# Side-chain changes at a nanobody interface with a YCII-related protein

The starting design was a 121-residue nanobody modelled against a helical face and an adjoining strand of its target, a YCII-related domain-containing protein from Devosia sp. All structures and effects on binding described here were computed, and are plausible estimates rather than measurements.

Target sequence: MRWIAIFTNKVNTQKLREAHLQAHLEYFSAQTKITLAGSTTPHGSSASNGGVWVIKDASYEEALKICEDDPFFIAGLRQRIDLFEYKVAPKFENAV

Starting nanobody, numbered sequentially along the chain: QVQLVESGGGLVQAGGSLRLSCAASGYTSSIHRVGWFRQAPGKEREGVAAMRLSDGSTLYADSVKGRFTISRDKGKNTVYLQMDSLKPEDTATYYCAAYLFYHGTILGPHWGQGTQVTVSS

The predicted pose of the binder on its target:
Amino acid sequence: MRWIAIFTNKVNTQKLREAHLQAHLEYFSAQTKITLAGSTTPHGSSASNGGVWVIKDASYEEALKICEDDPFFIAGLRQRIDLFEYKVAPKFENAV
Amino acid sequence: QVQLVESGGGLVQAGGSLRLSCAASGYTSSIHRVGWFRQAPGKEREGVAAMRLSDGSTLYADSVKGRFTISRDKGKNTVYLQMDSLKPEDTATYYCAAYLFYHGTILGPHWGQGTQVTVSS
């Protein structure tokens, strides 16, 4: 089953993010079930406000655990995580 | 709708111990994860220890591993942080945090007011 995780960061946390960025990168690089990972930045800002992961071949509980074990989440960076089942249009099935 | 009240902070000499408590009240059935954060003057608030309530699994910041222990009293909706071998660098305001879970969304942290821990050298 495929999931999309949408992360919303707390405001004014760029220094906290920088402090944990290396651990975060190492964490998700080791997660074979994460098939897409990226950060978001509001237009006109230099600071990330969150990110998105796509997680494949996972149960809901497994996908939730993957999100909660992220150093960014553990450090308290995420204000909100939305974890939804994600159905992909057939043309894009191999892209995510 | 969830209230968190910390207690147990104080002044302690280096090498000493303290136990922090966090009592949860209100709509506590949605609590999925609890944790302790700390904030030293001039620094960002950062995670110290956390527990997932569904399976009891725990995580610790590297700086406190082997010295701090998070635990829970299921009957009292209370979470503890046992802090041993305290160092001056552990001096901070400690906050209890709860994360709520609702229909595929994790929301939080919901904060307590904080309790001061001061470790003298």

The binder's CDR3 loop lay along the strand, with Gly104, Ile106 and Gly108 forming backbone hydrogen bonds to target Leu83, Ile81 and Gln79, respectively. Binder Arg33, Tyr99 and Ile106 gathered around target Phe73, while His32 in CDR1 and Arg52 in CDR2 engaged target Glu68. Each variant was built from, and compared with, the best design so far, termed the reference.

## Phe101→Leu

In CDR3, Phe101 rested against target Tyr60. The predicted result of Phe101→Leu was improved binding, and the variant became the reference. Leucine only grazed target Tyr60 and Leu64, so added contact did not explain the gain; a smaller hydrophobic side chain may have been easier to accommodate beside the helix.

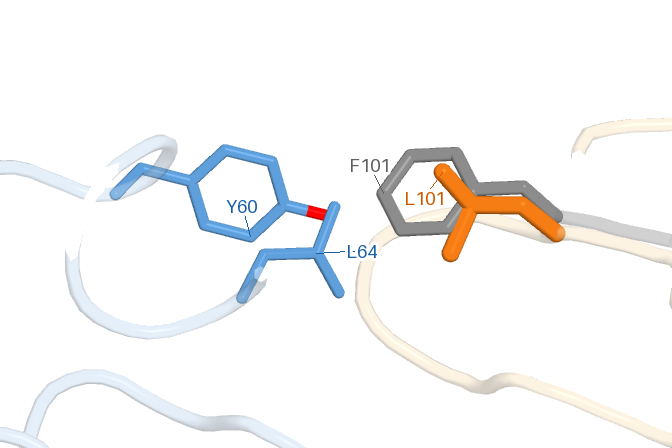
Phe101→Leu beside target Tyr60 and Leu64, with the old side chain gray, the new one orange and target residues blue. Each close-up shows one of several predicted models, with close polar atoms joined by dashes; only those that persist from model to model count as bonds in the text.

## Leu107→Tyr

Leu107 in CDR3 lay against Arg80 on the target strand. Leu107→Tyr tended to worsen modelled binding and was dropped. Tyrosine still met Arg80, and binder framework residue Glu44 gained contact with target Lys15, leaving no evident cause for the decline.

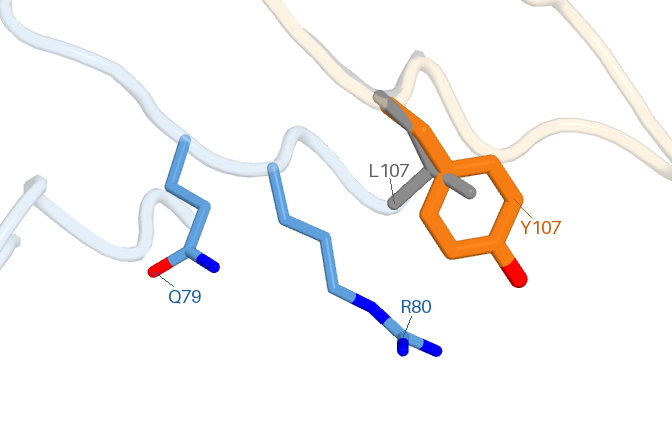
Leu107→Tyr with target Gln79 and Arg80.

## Tyr99→Gln

Tyr99 in CDR3 packed against target Phe73. For predicted binding, Tyr99→Gln was strongly detrimental, and the reference stood. The variant could not be placed reliably on the target. In these surroundings, the aromatic ring may have supplied packing that flexible glutamine could not replace.

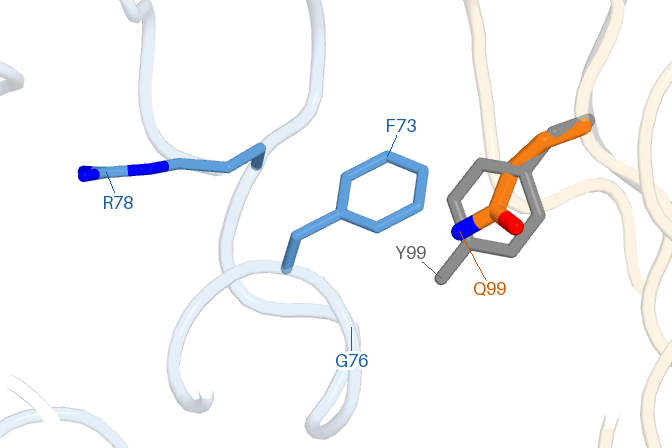
Tyr99→Gln with target Phe73, Gly76 and Arg78.

## Ile106→Leu

Ile106 in CDR3 sat among target Leu64, Glu68, Phe73 and Ile81, between helix and strand. The binder with Ile106→Leu was predicted to outbind the reference and replaced it. Leucine kept the backbone bond to Ile81 and all the packing partners except Leu64. Moving the side-chain branch one carbon farther from the backbone possibly suited the shape of this site.

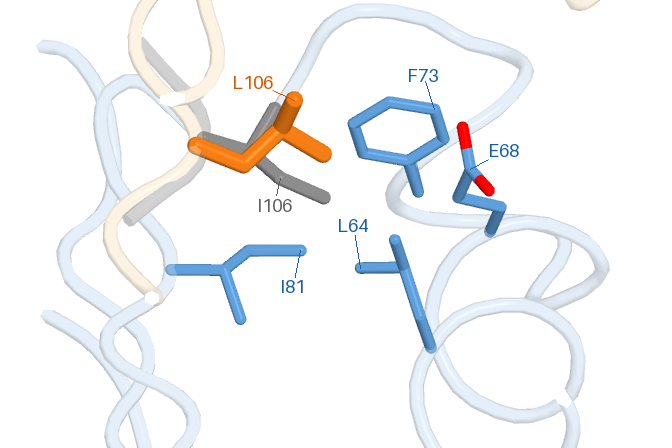
Ile106→Leu among target Leu64, Glu68, Phe73 and Ile81.

## Pro109→Trp

Pro109 in CDR3 made only glancing contact with target loop residues Lys10, Gly76 and Arg78. Pro109→Trp gave much poorer computed binding and was set aside. No dependable binding arrangement emerged, perhaps because the large indole could not fit among its existing neighbours.

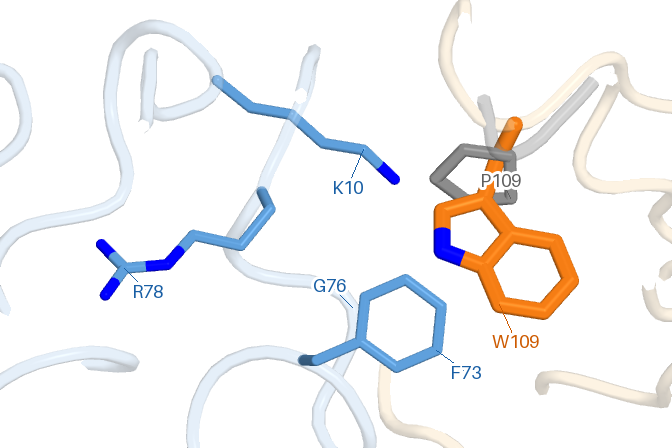
Pro109→Trp with target Lys10, Phe73, Gly76 and Arg78.

## Leu107→Phe

Binder Leu107, which contacted target Arg80, was changed to phenylalanine. This weakened predicted binding, so leucine stayed. The ring maintained contact with Arg80, while binder Arg52 lost its packing against target Lys65. Since tyrosine had also fared worse, aromatic bulk seemed a likelier problem than the tyrosine hydroxyl.

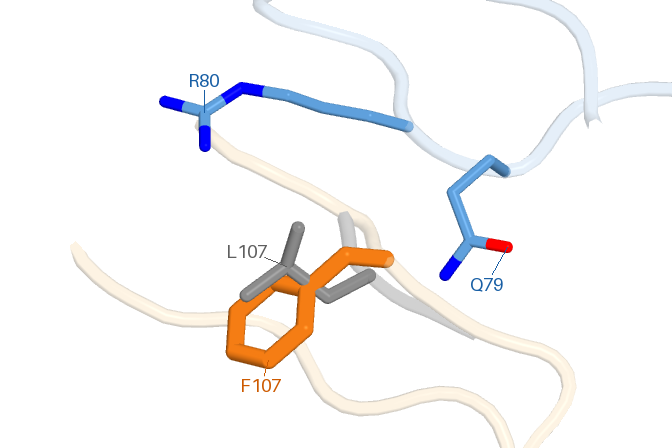
Leu107→Phe with target Gln79 and Arg80.

## Tyr99→Phe

This change removed the hydroxyl from binder Tyr99, a packing partner of target Phe73. It was detrimental to modelled binding and was not kept. Phenylalanine still lay against Phe73, so the contacts offered no explanation, although a polar group may have helped at this position.

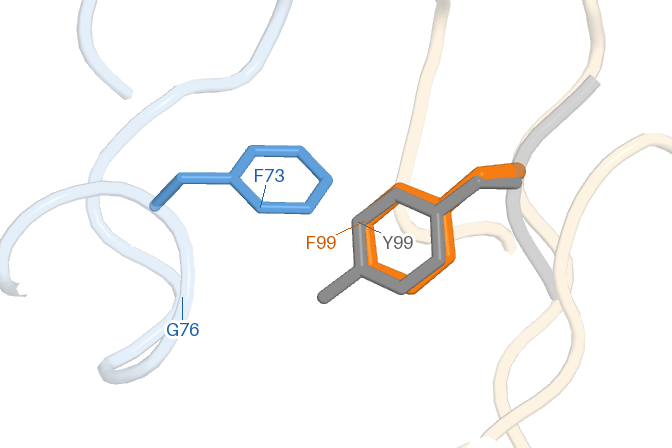
Tyr99→Phe with target Phe73 and Gly76.

## Leu101→Arg

Binder Leu101 lightly brushed target Tyr60 and Leu64. The variant with Leu101→Arg was predicted to fall far short of the reference and was discarded. Arginine nevertheless packed against Tyr60 and formed a salt bridge with target Glu61. The cost of confining a long, charged side chain beside a hydrophobic patch may have outweighed that pairing.

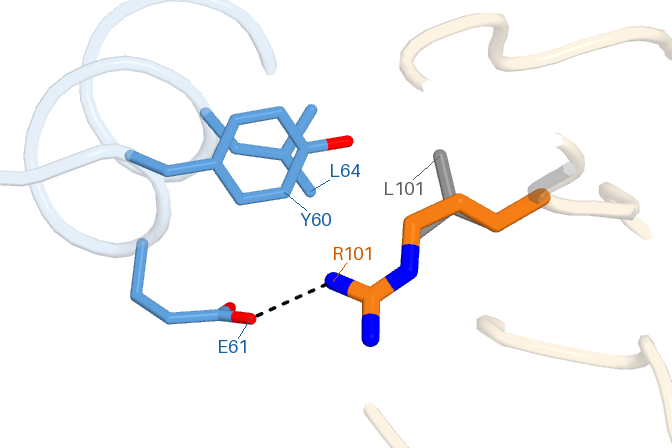
Leu101→Arg with target Tyr60, Glu61 and Leu64.

## Arg33→Leu + Gly104→Gln + Leu106→Tyr

In the reference, CDR1 residue Arg33 formed a salt bridge with target Glu68 and touched Phe73. Binder Gly104 and Leu106 bonded to the target strand, with Leu106 also packing against target Glu68, Phe73 and Ile81. The net prediction for the three changes was much poorer binding, and none was retained. The complex had no well-defined arrangement. Lost charge pairing, a disturbed backbone or crowding could each have contributed, but their effects were not separable.

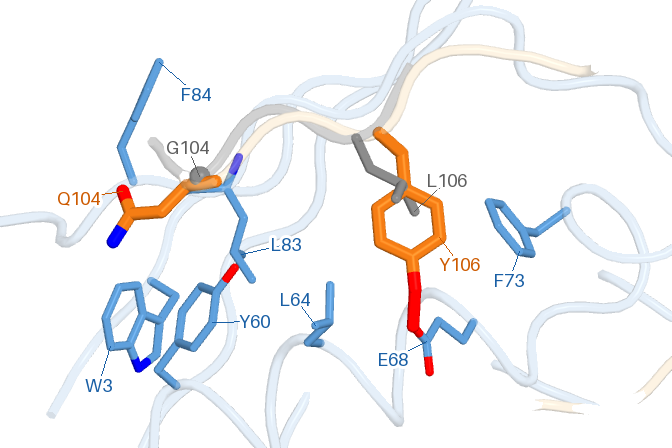
Leu106→Tyr and Gly104→Gln with target residues including Leu64, Glu68, Phe73 and Leu83.

## Tyr99→Gln + Tyr102→Ile + Pro109→Trp

Within CDR3, Tyr99 lay against target Phe73, Tyr102 had no persistent target contact, and Pro109 skimmed target Lys10, Gly76 and Arg78. Changing all three improved predicted binding, and the combination became the reference.

Gln99 packed against target Phe73 and hydrogen-bonded to its backbone, Trp109 bonded to the backbone of target Ile74, and Ile102 found no steady partner. Binder His32 gained packing against target Glu68. Binder Arg33 left target Phe73, adding a bond to the Glu68 backbone and a salt bridge with Asp69.

Both Tyr99→Gln and Pro109→Trp had been strongly unfavourable alone, so their effects appeared to depend on context. Glutamine may have made room for tryptophan, but Ile102 could also have influenced the loop, and no single change could be credited.

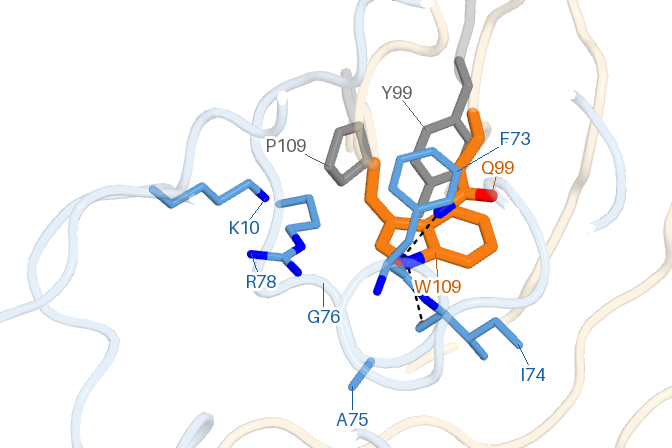
Pro109→Trp and Tyr99→Gln with target residues including Phe73, Ile74 and Gly76.

## Leu106→Ile

In the new reference, binder Leu106 contacted target Leu64, Glu68, Phe73 and Ile81. For expected binding, Leu106→Ile was highly detrimental, and leucine was kept. Isoleucine preserved the backbone bond to Ile81 but lost its packing against Glu68, a contact that binder Arg33 gained. Isoleucine had touched Glu68 in the starting design, so the preference for leucine in both settings more plausibly reflected shape than that one contact.

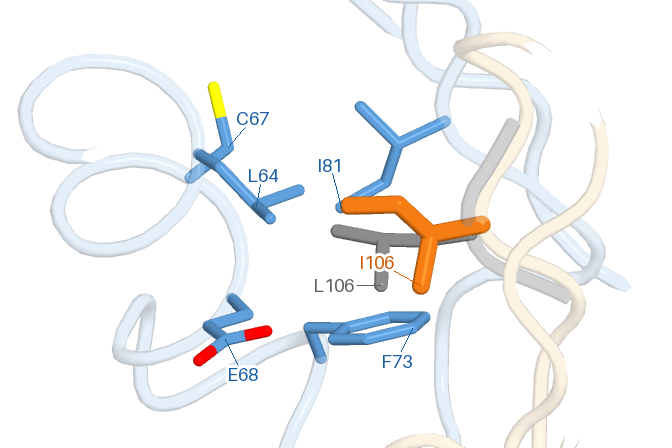
Leu106→Ile among target Leu64, Cys67, Glu68, Phe73 and Ile81.

## Gly108→Glu

Gly108 in CDR3 paired through its backbone with target Gln79. The computed outcome of Gly108→Glu was far poorer binding, and the reference was unchanged. Glutamate lay against target Arg80, but the backbone bond disappeared. So did the links from binder Arg33, Glu44 and Gln99 to target Glu68, Lys15 and the Phe73 backbone, respectively.

Binder Phe37 and Gly104 gained contacts with target Ala75 and Tyr60, while binder Arg45 approached the similarly charged target Lys10. Such widespread differences suggested that adding a side chain here had shifted the whole nanobody.

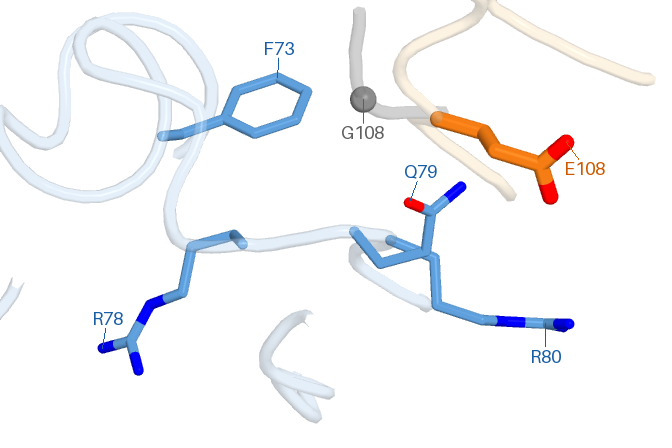
Gly108→Glu with target Phe73, Arg78, Gln79 and Arg80.

## Ser54→Val + Leu107→Tyr + Trp109→Pro

Ser54 in CDR2 had no stable target contact. In CDR3, Leu107 now only brushed target Phe73, Gln79 and Arg80, and Trp109 bonded to the backbone of target Ile74. The binder with all three changes was predicted to underperform the reference and was not pursued.

Val54 made no lasting contact, while Tyr107, Pro109 and framework Phe37 met target Arg80, Gly76 and Ala75, respectively. The salt bridges from binder Glu44 to target Lys15 and from binder Arg52 to target Asp69 were lost, as was the bond from binder Gly104 to target Leu83. The result agreed with the earlier cost of Tyr107, without isolating a cause.

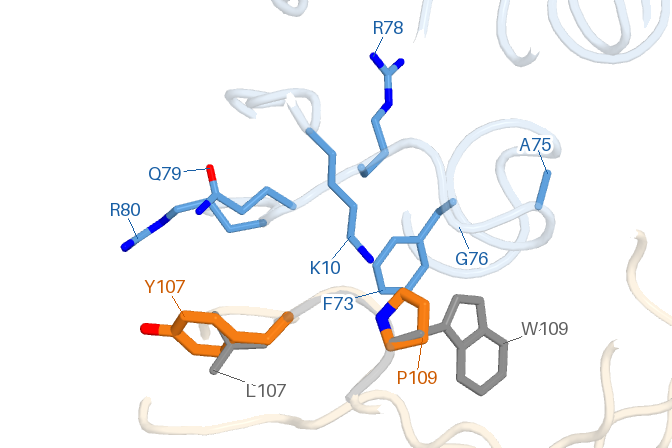
Trp109→Pro and Leu107→Tyr with target residues including Phe73, Gly76, Gln79 and Arg80.

## Leu101→Ile

Binder Leu101 packed against target Leu64 in this reference. Leu101→Ile tended to reduce modelled binding and was rejected. Isoleucine kept that contact, and binder Arg33 and Leu106 gained packing against target Ile74 and Cys67, respectively. These contacts did not account for the loss; branching next to the backbone may have suited the loop less well.

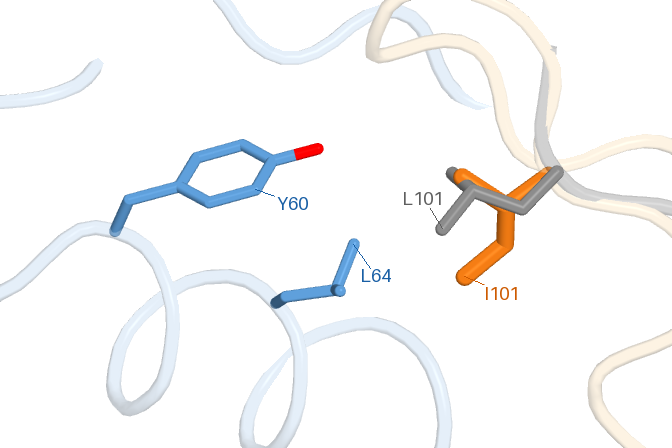
Leu101→Ile with target Tyr60 and Leu64.

## Arg52→Gln

Arg52 in CDR2 formed salt bridges with target Glu68 and Asp69, while lying near the positively charged target Lys65. In terms of predicted affinity, Arg52→Gln was detrimental, and arginine remained. Glutamine offered only a hydrogen bond to Glu68, and binder Arg33 lost its own salt bridge to that residue. Attraction to the acidic pair apparently outweighed any repulsion from Lys65.

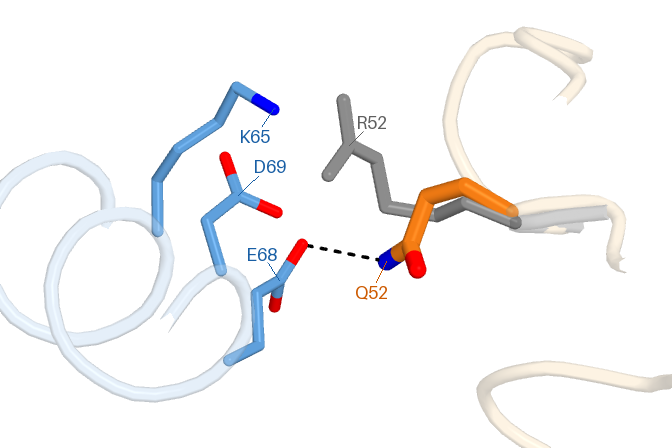
Arg52→Gln with target Lys65, Glu68 and Asp69.

## Arg33→Lys

Arg33 in CDR1 formed salt bridges with target Glu68 and Asp69 and bonded to the Glu68 backbone. The variant with Arg33→Lys was expected to bind far less well than the reference and was dropped. Lysine scarcely reached either acid, and binder Leu59 lost contact with target Ile74. Charge alone seemed insufficient, probably because arginine's longer reach and broad guanidinium group let it engage several acceptors at once.

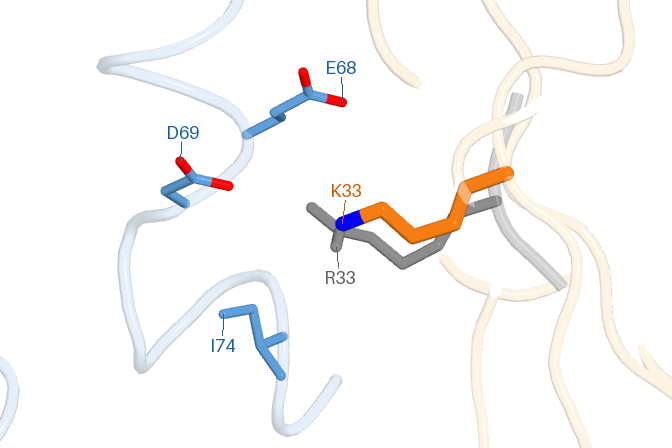
Arg33→Lys with target Glu68, Asp69 and Ile74.

## Leu107→Gly

Binder Leu107 made light contact with target Phe73, Gln79 and Arg80. The prediction for Leu107→Gly was much poorer binding, and leucine was retained. The variant had no reliable position on the target. Glycine may have loosened the segment between binder Leu106 and Gly108, both of which bonded to the target strand.

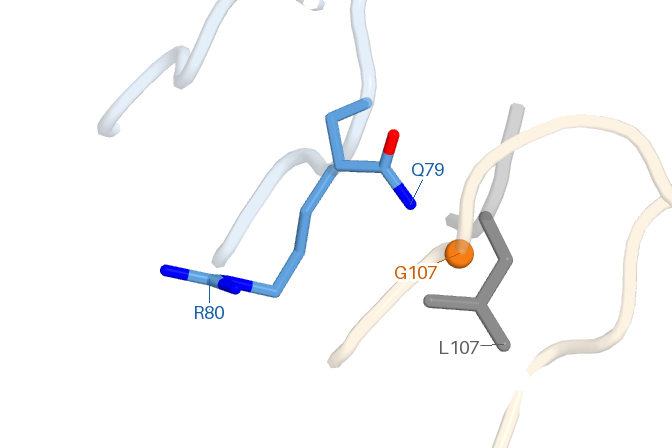
Leu107→Gly with target Gln79 and Arg80.

## The resulting design and the target's preferences

The best design carried Tyr99→Gln + Phe101→Leu + Tyr102→Ile + Ile106→Leu + Pro109→Trp. It was predicted to bind far better than the starting nanobody, and its interface was modelled with confidence.

Final sequence: QVQLVESGGGLVQAGGSLRLSCAASGYTSSIHRVGWFRQAPGKEREGVAAMRLSDGSTLYADSVKGRFTISRDKGKNTVYLQMDSLKPEDTATYYCAAQLLIHGTLLGWHWGQGTQVTVSS

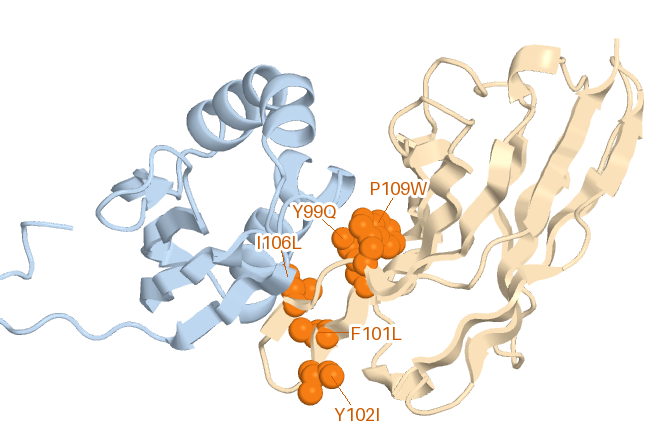
The whole final complex, with the target pale blue, the binder pale orange and side chains that differ from the start as orange spheres.

The predictions favoured a binder that combined charge pairing on the target's helical face with backbone pairing along its strand. Target Glu68 and Asp69 were best met by arginines at binder positions 33 and 52, where lysine and glutamine, respectively, were poorer substitutes. The strand was held through binder positions 104, 106 and 108, with glycine retained at both ends and glutamate strongly disfavoured at 108.

Leucine was the preferred side chain at binder position 106, between target Leu64, Phe73 and Ile81, and also at 101 and 107. The predictions argued against isoleucine at 101 or 106, phenylalanine or arginine at 101, and aromatic rings or glycine at 107. The backbone of target Phe73 and Ile74 was best served by hydrogen bonds from binder Gln99 and Trp109, introduced together with Ile102, whereas either change alone was strongly disfavoured.